# Antibody mutations against a PUM-HD domain-containing protein

The target is a PUM-HD domain-containing protein from Pentapetalae, a group of flowering plants, and the sequence used here may be just one domain of it. The site is a largely helical surface with acidic and nonpolar patches, flanked by basic residues and a basic C-terminal tail. The binder is an antibody Fv. All structures and binding outcomes here come from computation, not measurement.

Target sequence: MKLASSGGEPCIKKFLEYDIIPELFKMMQSTIAELQDSAYTTLHQMLFGNGGVLILQRILQMGIIERLAHSIDSSKSMKTREVNVHCVLDIVELGNKACLERMFSLQLVEKLVSIEKASGGSGETLVGLLKGMDRCKNLSTAERRVMKQQVVRKVRATLKGYKFEAQILAAVDACVSEGSKGASSSASGRRRK

Starting Fv: VH: EVQLQQSGPELVRPGASMKISCKASGYNFTSHYMNWVKQSHGKNLEWIGLIQPDFDIASYNQKFKGKATLTVDKSSSTAYMELLSLTSEDSAVYYCARGGDLFDRVGGLDYWGQGTTLTVSS VL: QAVVTQESALTTSPGETVTLTCRSSTGFVGDVNYVNWVQEKPDHLFTGLIGGNNKRVPGVPARFSGSLIGDKAALTITGAQTEDEAIYFCALVESRIVVFGGGTKLTVL

In silico complex, binder last:
């Protein structure tokens, strides 16, 4: 499972030709925790590497977002849940509007909030999600604004009563303001479109 | 106080390999990427790559693939860069520099090591 | 790959305000990318000043500020001091790739 980490775009194309991805998905469903952990860690390595965009189209067709949504809060392995969060963040950066809409329909934002609460966290993954959307080349400025507001709304609803509620809401609200280049108090002349 | 302490200067022969260490202190080593940077004559900076310490996953500038290998030892909070098949063109000062947060991935290059001078001569 | 361009040299005087710029050949800075600013002083002493376009590193004097102006990133030193004489690099970050500018030598006379 180290072939993708040692190569760039040509090595990833060879993986697609040899169809290693279906075997990876089979391991993701294993009842053996070590195999499941290894499968998701390999997925993260492939998405993190230089050829992640090429792999993404194939794995979306195979239902990776649905598998992540199921696994992120149902796996018994803490390692698997942690690496699944990184896979979600990778897909947010590499994906498009349809990817995010599918994640929303599967309640992935709410699941990330629940994991944050269960681990006693202060919002790092939620901030990471919003900032990842800022780095997504496949979202227009208008799409990014609307979808970030949807995330904040879902976070606000799910965080009610959590010990870091106010701190997390302040941080995610700041991410919406910061990332909206056309809506922020920019210095003179700062416009793209 | 965040500090990055690099290993000392090295004089090596062409064709050898060598490994530079970067020991981190003052923060949670696994919470940030670690970058490596080359500074050659003319003071130009070149980004070599970065490593995600939590999963030991590296990403490289294409120019340095096959030349540099990045690793970490989480138990000692130390990052390593190994340079292979050294030539005189590899003579430079090399730095580790703390990267952004693993989750928000924004920011970085905020704290730098003191540099490691590598001289490759016959 | 992006080419990142900075002024090669600027001269200022103590107490003056000076602005250094950082431009990308591939488009607007701050769209899907960001800039970090780094100071190099003699004997290879590097310190980070600004991360994520405008976030001052803890301990960096308030006279240093980062911003986005037009299609560029800018580092502004309000009330320059003689100790600010240094080389300033911008580092453009996009898709986990970092590209440095050529650096600006700031002289404070």

Numbering is sequential along each chain. Antibody residues are marked VH or VL, and unmarked ones belong to the target. Initially, VH CDR-H2 lies against H44, Q45 and F48, CDR-H3 runs from H86 past D90 and E93 to K131 and R135, and VL reaches F48, K137 and the tail. Each round mutates the running best and is compared with it.

## Round 1: VH I to L at position 57

Changing I to L at VH position 57, in CDR-H2, is predicted to diminish binding. The isoleucine packs against H44, Q45 and F48, and leucine keeps those neighbours while adding S5. The contacts alone don't explain the loss, though the beta-branched shape may fit better.

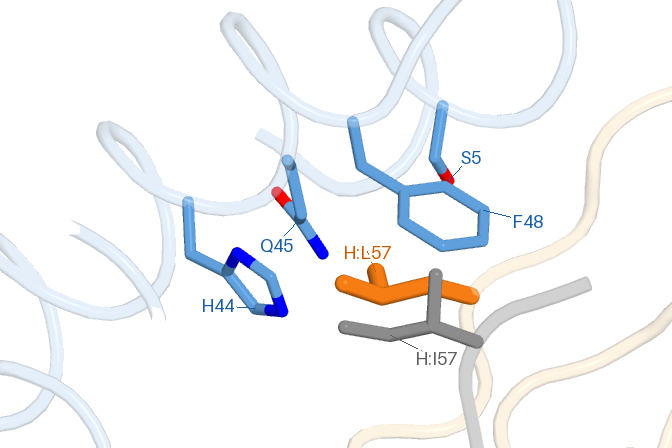
VH I to L at position 57 beside S5, H44, Q45 and F48, with the old side chain gray, the new one orange and target residues blue. Here and below, any dashes link polar atoms that lie close in one sampled model; the discussion ignores those that don't recur across predictions.

## Round 2: VH D to W at position 104

With D to W at VH position 104, in CDR-H3, predicted binding diminishes sharply. The aspartate forms a salt bridge with K131 and a backbone hydrogen bond to R135, whereas the mutant cannot be placed reliably on the target. A small acid probably suits this basic patch much better than a bulky, neutral indole.

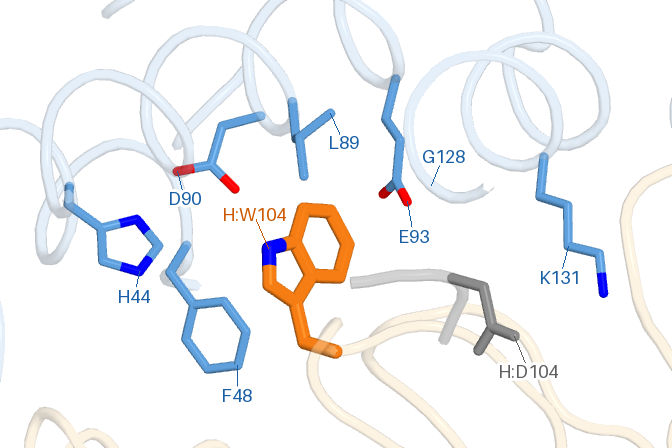
VH D to W at position 104, laid onto the earlier design's pose, near L89, D90, E93, G128 and K131.

## Round 3: VH R to K at position 105 and VL R to W at position 96

Together, R to K at VH position 105 and R to W at VL position 96 are predicted to diminish binding greatly. These arginines, from CDR-H3 and CDR-L3, both pair with D90 and E93, and VL R96 also rests on F48 and hydrogen-bonds to the backbone of L47 and F48. The mutant has no dependable binding mode, and this round cannot apportion the blame.

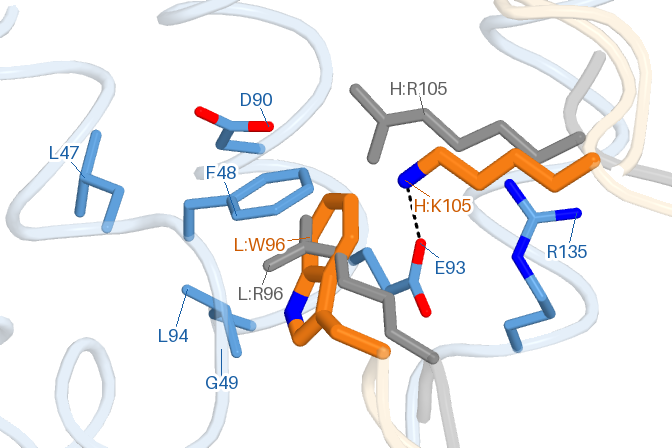
VH R to K at position 105 and VL R to W at position 96, with L47, F48, D90, E93 and R135.

## Round 4: VL D to Y at position 31

A large drop in predicted binding follows D to Y at VL position 31, in CDR-L1. The aspartate lies against R192 in the tail and forms a salt bridge with it. With tyrosine, the Fv's position becomes uncertain. Lost charge, added bulk or both could be responsible.

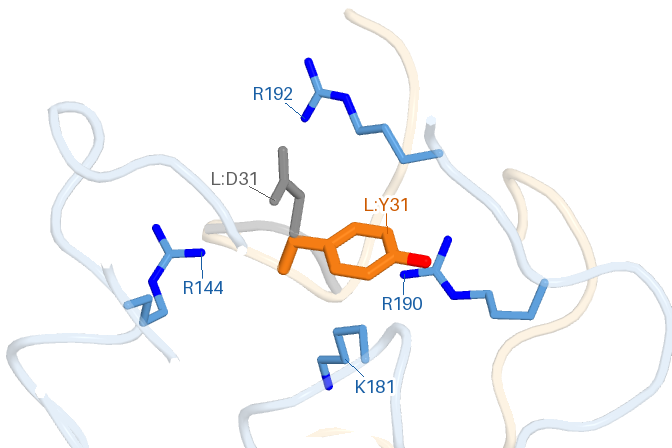
VL D to Y at position 31, laid onto the earlier design's pose, near R144, K181, R190 and R192.

## Round 5: VL N to M at position 54

The mutation N to M at VL position 54, in CDR-L2, is predicted to diminish binding markedly. Asparagine only grazes E178, and methionine finds no consistent partner. Elsewhere, VL Y34 settles against R135 while VL D31 stops packing against R192. Such small shifts don't account for so large an effect.

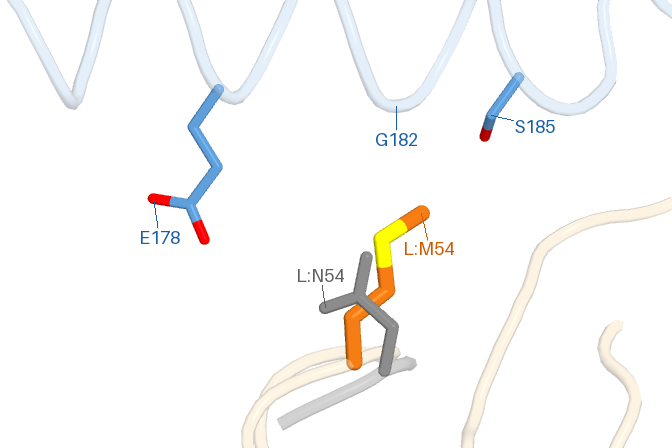
VL N to M at position 54, with E178, G182 and S185.

## Round 6: VH Q to H at position 52

Predicted binding diminishes steeply with Q to H at VH position 52, in CDR-H2. Glutamine hydrogen-bonds to H44, but the histidine mutant yields no trustworthy complex. A rigid ring may be unable to reproduce the reach and geometry of the flexible amide.

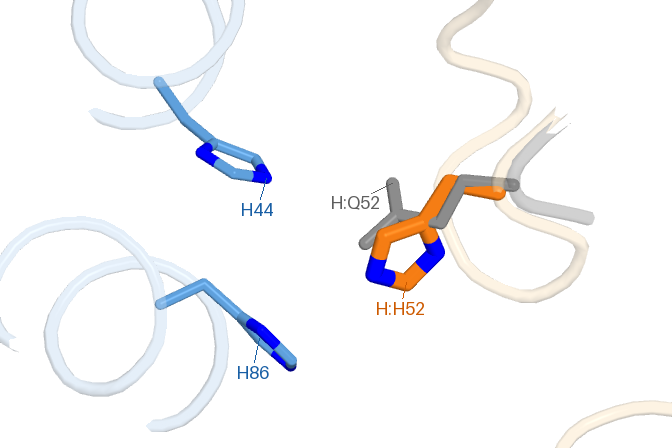
VH Q to H at position 52, with H44 and H86.

## Round 7: VH I to Q at position 57

At VH position 57, I to Q is predicted to diminish binding. Glutamine stays against H44 and Q45 and adds hydrogen bonds to H44 and the T41 backbone, but loses F48. That cannot be the whole story, since leucine keeps F48 and also falls short. The shape of isoleucine seems to matter.

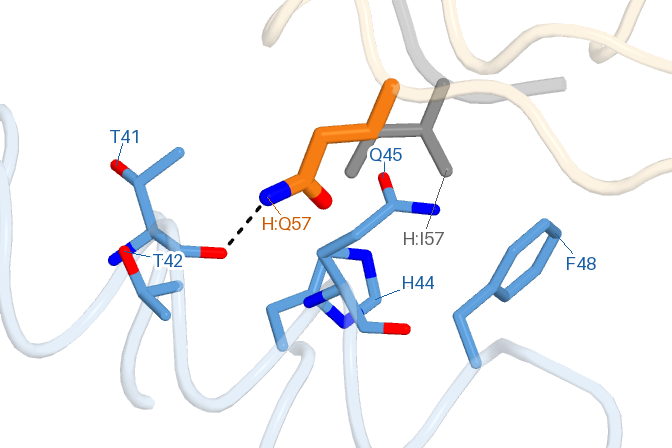
VH I to Q at position 57, with T41, H44, Q45 and F48.

## Round 8: VL R to W at position 96

On its own, R to W at VL position 96 is predicted to diminish binding severely, and no convincing complex emerges. Tryptophan cannot replace arginine's salt bridges to D90 and E93, and may crowd the L47 and F48 backbone. This mutation could account for round 3 by itself, leaving the effect of lysine at VH 105 unknown.

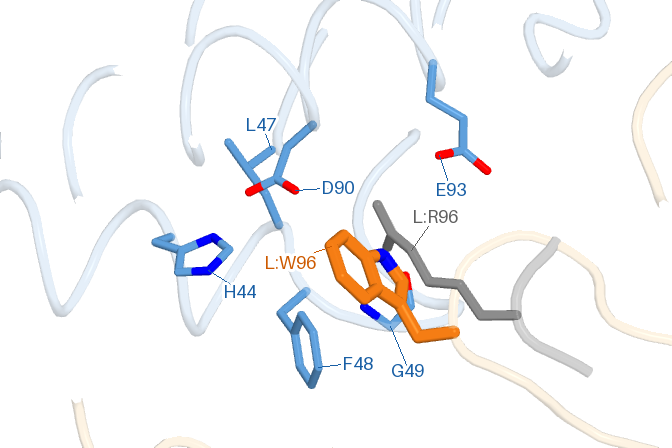
VL R to W at position 96, with L47, F48, G49, D90 and E93.

## Round 9: VH Q to T at position 52

The model has Q to T at VH position 52 diminishing binding, though less than histidine does. Threonine leans on F48 and gives up the hydrogen bond to H44, while VH R105 gains one to the H86 backbone. Both replacements suggest that glutamine's reach to H44 is worth keeping.

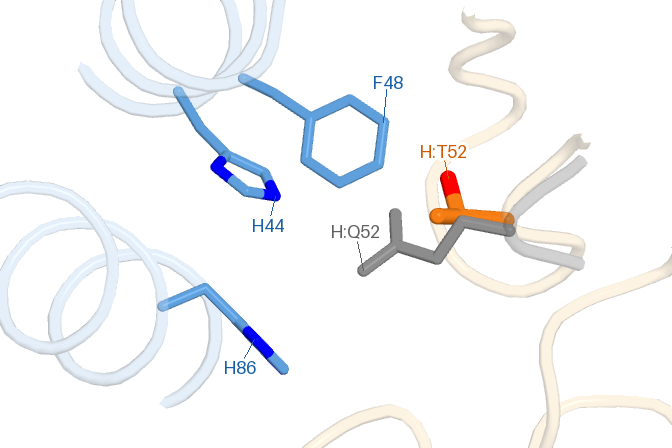
VH Q to T at position 52, with H44, F48 and H86.

## Round 10: VH Y to I at position 33

Predicted binding is essentially unchanged by Y to I at VH position 33, in CDR-H1. Tyrosine touches F48, and isoleucine has no lasting contact. However, VH Q52 and VH R105 now pack against F48, which may compensate. VL S95 gains a hydrogen bond to E93, and VL E94 stops packing against K137. The mutation is not kept.

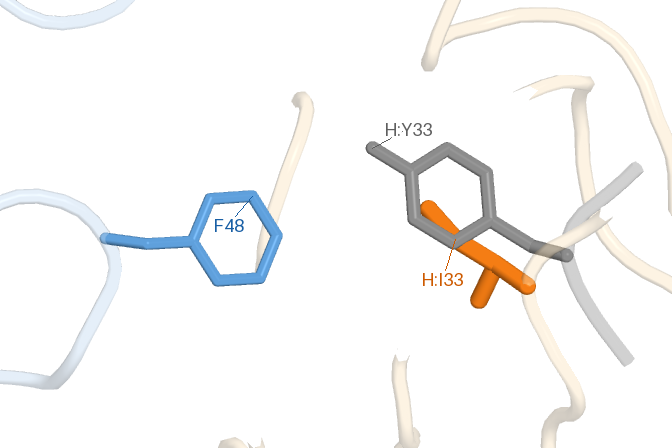
VH Y to I at position 33, with F48.

## Round 11: VL D to W at position 31

Like tyrosine before it, D to W at VL position 31 is predicted to diminish binding heavily. Aspartate's pairing with R192 is gone, and the complex is again poorly defined. Large aromatics appear ill suited to this spot beside the basic tail. The starting Fv remains the running best.

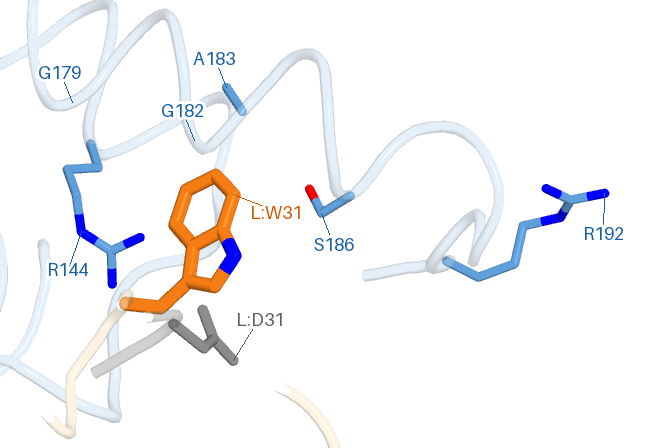
VL D to W at position 31, with R144, G179, G182, A183, S186 and R192.

## Round 12: VH L to R at position 102

Changing L to R at VH position 102, in CDR-H3, is predicted to boost binding greatly. Leucine simply rests on H86, whereas arginine forms a salt bridge with E82. That acid also lies near VH D54, so a positive charge may ease an unfavorable pairing. VH F103 and VH R105 now pack against L89, and VH R105 hydrogen-bonds to H86.

Meanwhile, VL E94 loses its packing against K137 and VL D31 lets go of R192. That salt bridge thus looks dispensable, hinting that bulk was the trouble in rounds 4 and 11. This mutant becomes the running best.

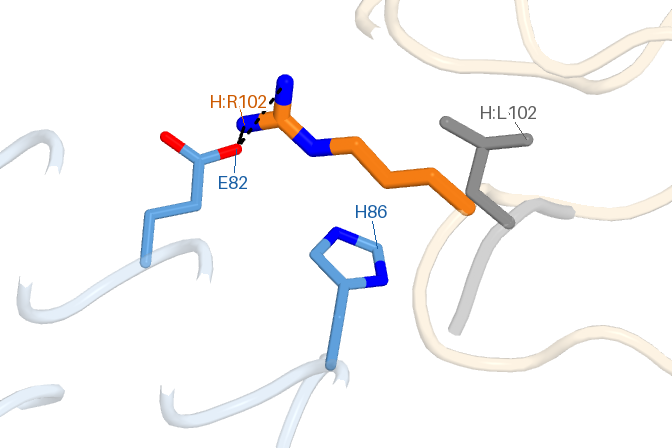
VH L to R at position 102, with E82 and H86.

## Round 13: VH R to Y at position 105

A boost in predicted binding comes with R to Y at VH position 105. Arginine's contacts with H86, L89 and D90 give way to a ring that packs against F48, E93 and R135 and hydrogen-bonds to the latter pair. A neutral, polar aromatic plausibly suits a spot bordered by both charges.

VL R96 picks up the salt bridge to D90, and VL E94 and VL S95 engage K137, while VH F55 leaves H44 and VL Y34 leaves D134. The tyrosine is carried forward.

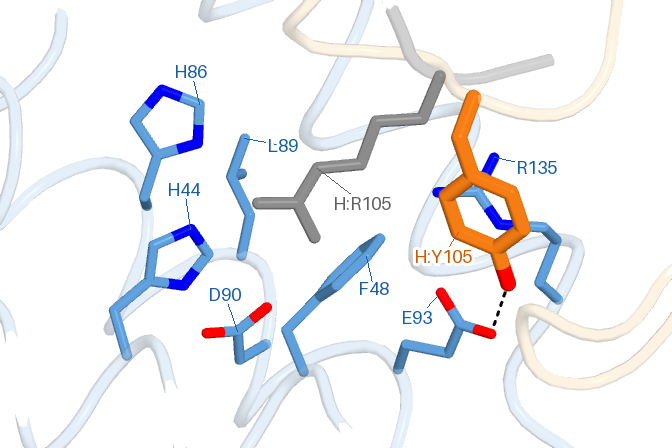
VH R to Y at position 105, with F48, H86, L89, D90, E93 and R135.

## Round 14: VL D to E at position 31 and VL R to K at position 96

Combining D to E at VL position 31 with R to K at VL position 96 leaves predicted binding about level. At VL 31, packing against R191 becomes a salt bridge to R192. The lysine keeps F48 and E93 and touches G49, but loses D90 and the L47 backbone. Both mutations preserve charge, which may explain the tolerance, although opposing effects could also cancel. Neither is kept.

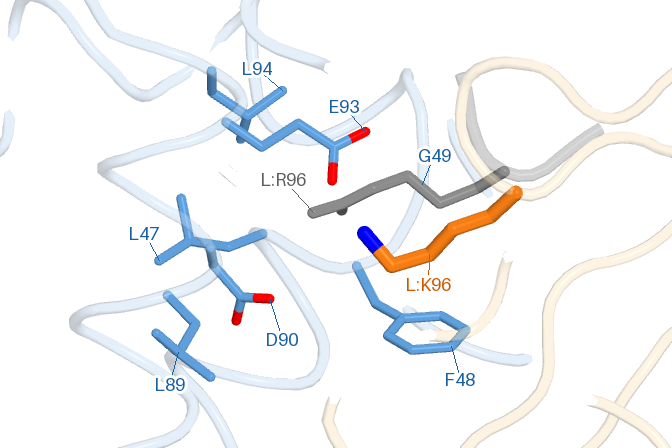
VL R to K at position 96, with L47, F48, G49, D90 and E93.

## Round 15: VH F to Y at position 103

In CDR-H3, F to Y at VH position 103 makes no appreciable difference to predicted binding. Either ring packs against V85, H86, L89, E124 and T125. The hydroxyl adds a hydrogen bond to E82, perhaps only repaying the cost of shedding water. The running best stays as it is.

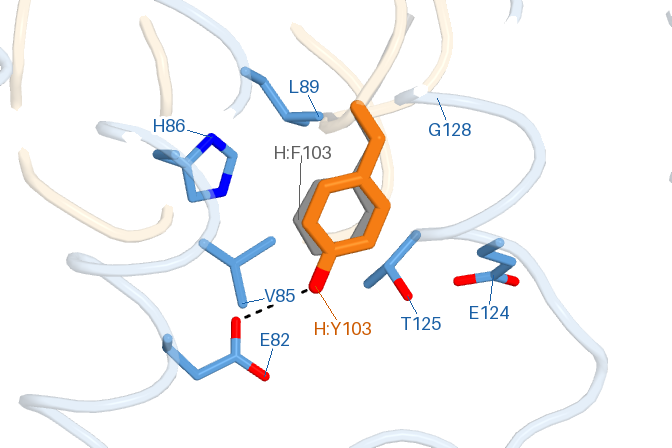
VH F to Y at position 103, with E82, V85, H86, L89, E124 and T125.

## Round 16: VH F to Y at position 103 and VL S to R at position 95

Pairing F to Y at VH position 103 with S to R at VL position 95 is predicted to boost binding. The tyrosine again hydrogen-bonds to E82. In CDR-L3, serine's hydrogen bond to K137 gives way to an arginine that forms salt bridges with D90 and E93, hydrogen-bonds to the L47 and G49 backbone, and packs against G49, N50, E93 and L94. VH Q52 and VH I57 also close onto F48.

Since the tyrosine alone changes little, the arginine is the likely source of the gain, though it is never tested without its partner. Both are carried forward.

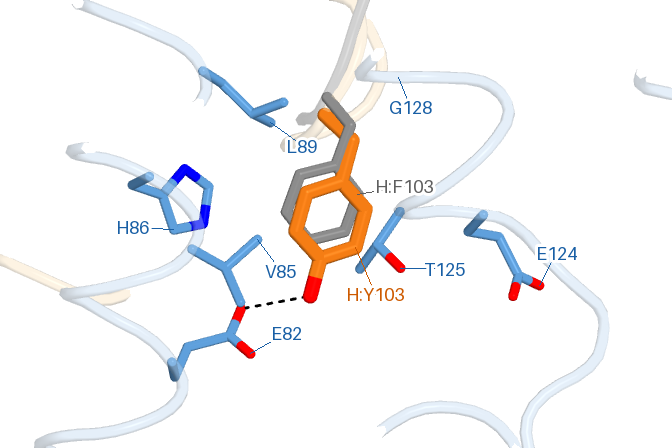
VH F to Y at position 103, with E82, V85, H86, L89, E124 and T125.

## Round 17: VH S to P at position 59

Predicted binding diminishes with S to P at VH position 59, in CDR-H2. Both residues touch F48, but with proline, VH Q52 loses F48 and its hydrogen bond to H44. A regained salt bridge from VH R102 to E82 does not make up the difference. Proline's constrained backbone may distort the loop, and serine stays.

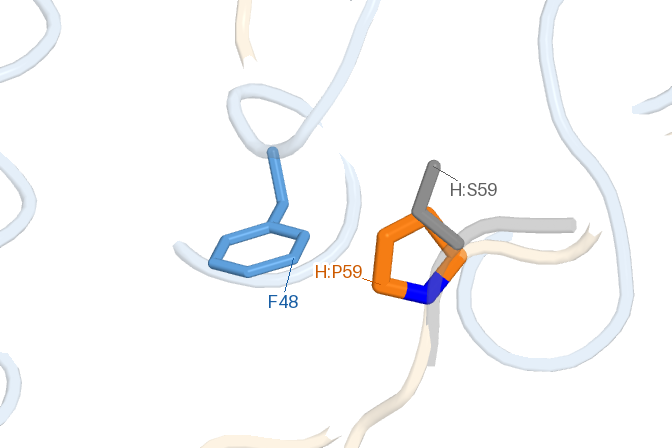
VH S to P at position 59, with F48.

## The final design

The best design overall comes from round 16. It carries L to R at VH position 102, F to Y at VH position 103, R to Y at VH position 105 and S to R at VL position 95. Its modelled interface is well defined, and it is predicted to bind far better than the starting Fv.

Final Fv: VH: EVQLQQSGPELVRPGASMKISCKASGYNFTSHYMNWVKQSHGKNLEWIGLIQPDFDIASYNQKFKGKATLTVDKSSSTAYMELLSLTSEDSAVYYCARGGDRYDYVGGLDYWGQGTTLTVSS VL: QAVVTQESALTTSPGETVTLTCRSSTGFVGDVNYVNWVQEKPDHLFTGLIGGNNKRVPGVPARFSGSLIGDKAALTITGAQTEDEAIYFCALVERRIVVFGGGTKLTVL

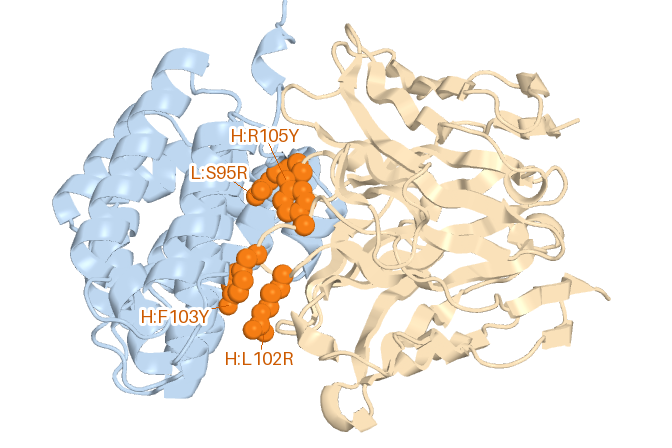
The final complex, with the target pale blue, the Fv pale orange and side chains that differ from the start as orange spheres.

## What this target wants from a binder

The predictions favor positive charge facing D90 and E93, supplied by arginines at VL 95 and VL 96 that also reach the backbone around F48. Beside H44 and F48, they favor glutamine at VH 52 and isoleucine at VH 57.

In CDR-H3, they favor phenylalanine or tyrosine at VH 103 against H86 and L89, aspartate at VH 104 by K131 and R135, and tyrosine at VH 105 between E93 and R135. Arginine at VH 102 gives the largest predicted gain, although its salt bridge to E82 is absent from the final model, so the reason remains tentative.

The predictions argue against tryptophan at VH 104 or VL 96, large aromatics in place of the acid at VL 31, proline at VH 59 and methionine at VL 54. Extra hydrogen bonds alone do not ensure a predicted gain; matching local charge and shape appears to count for more.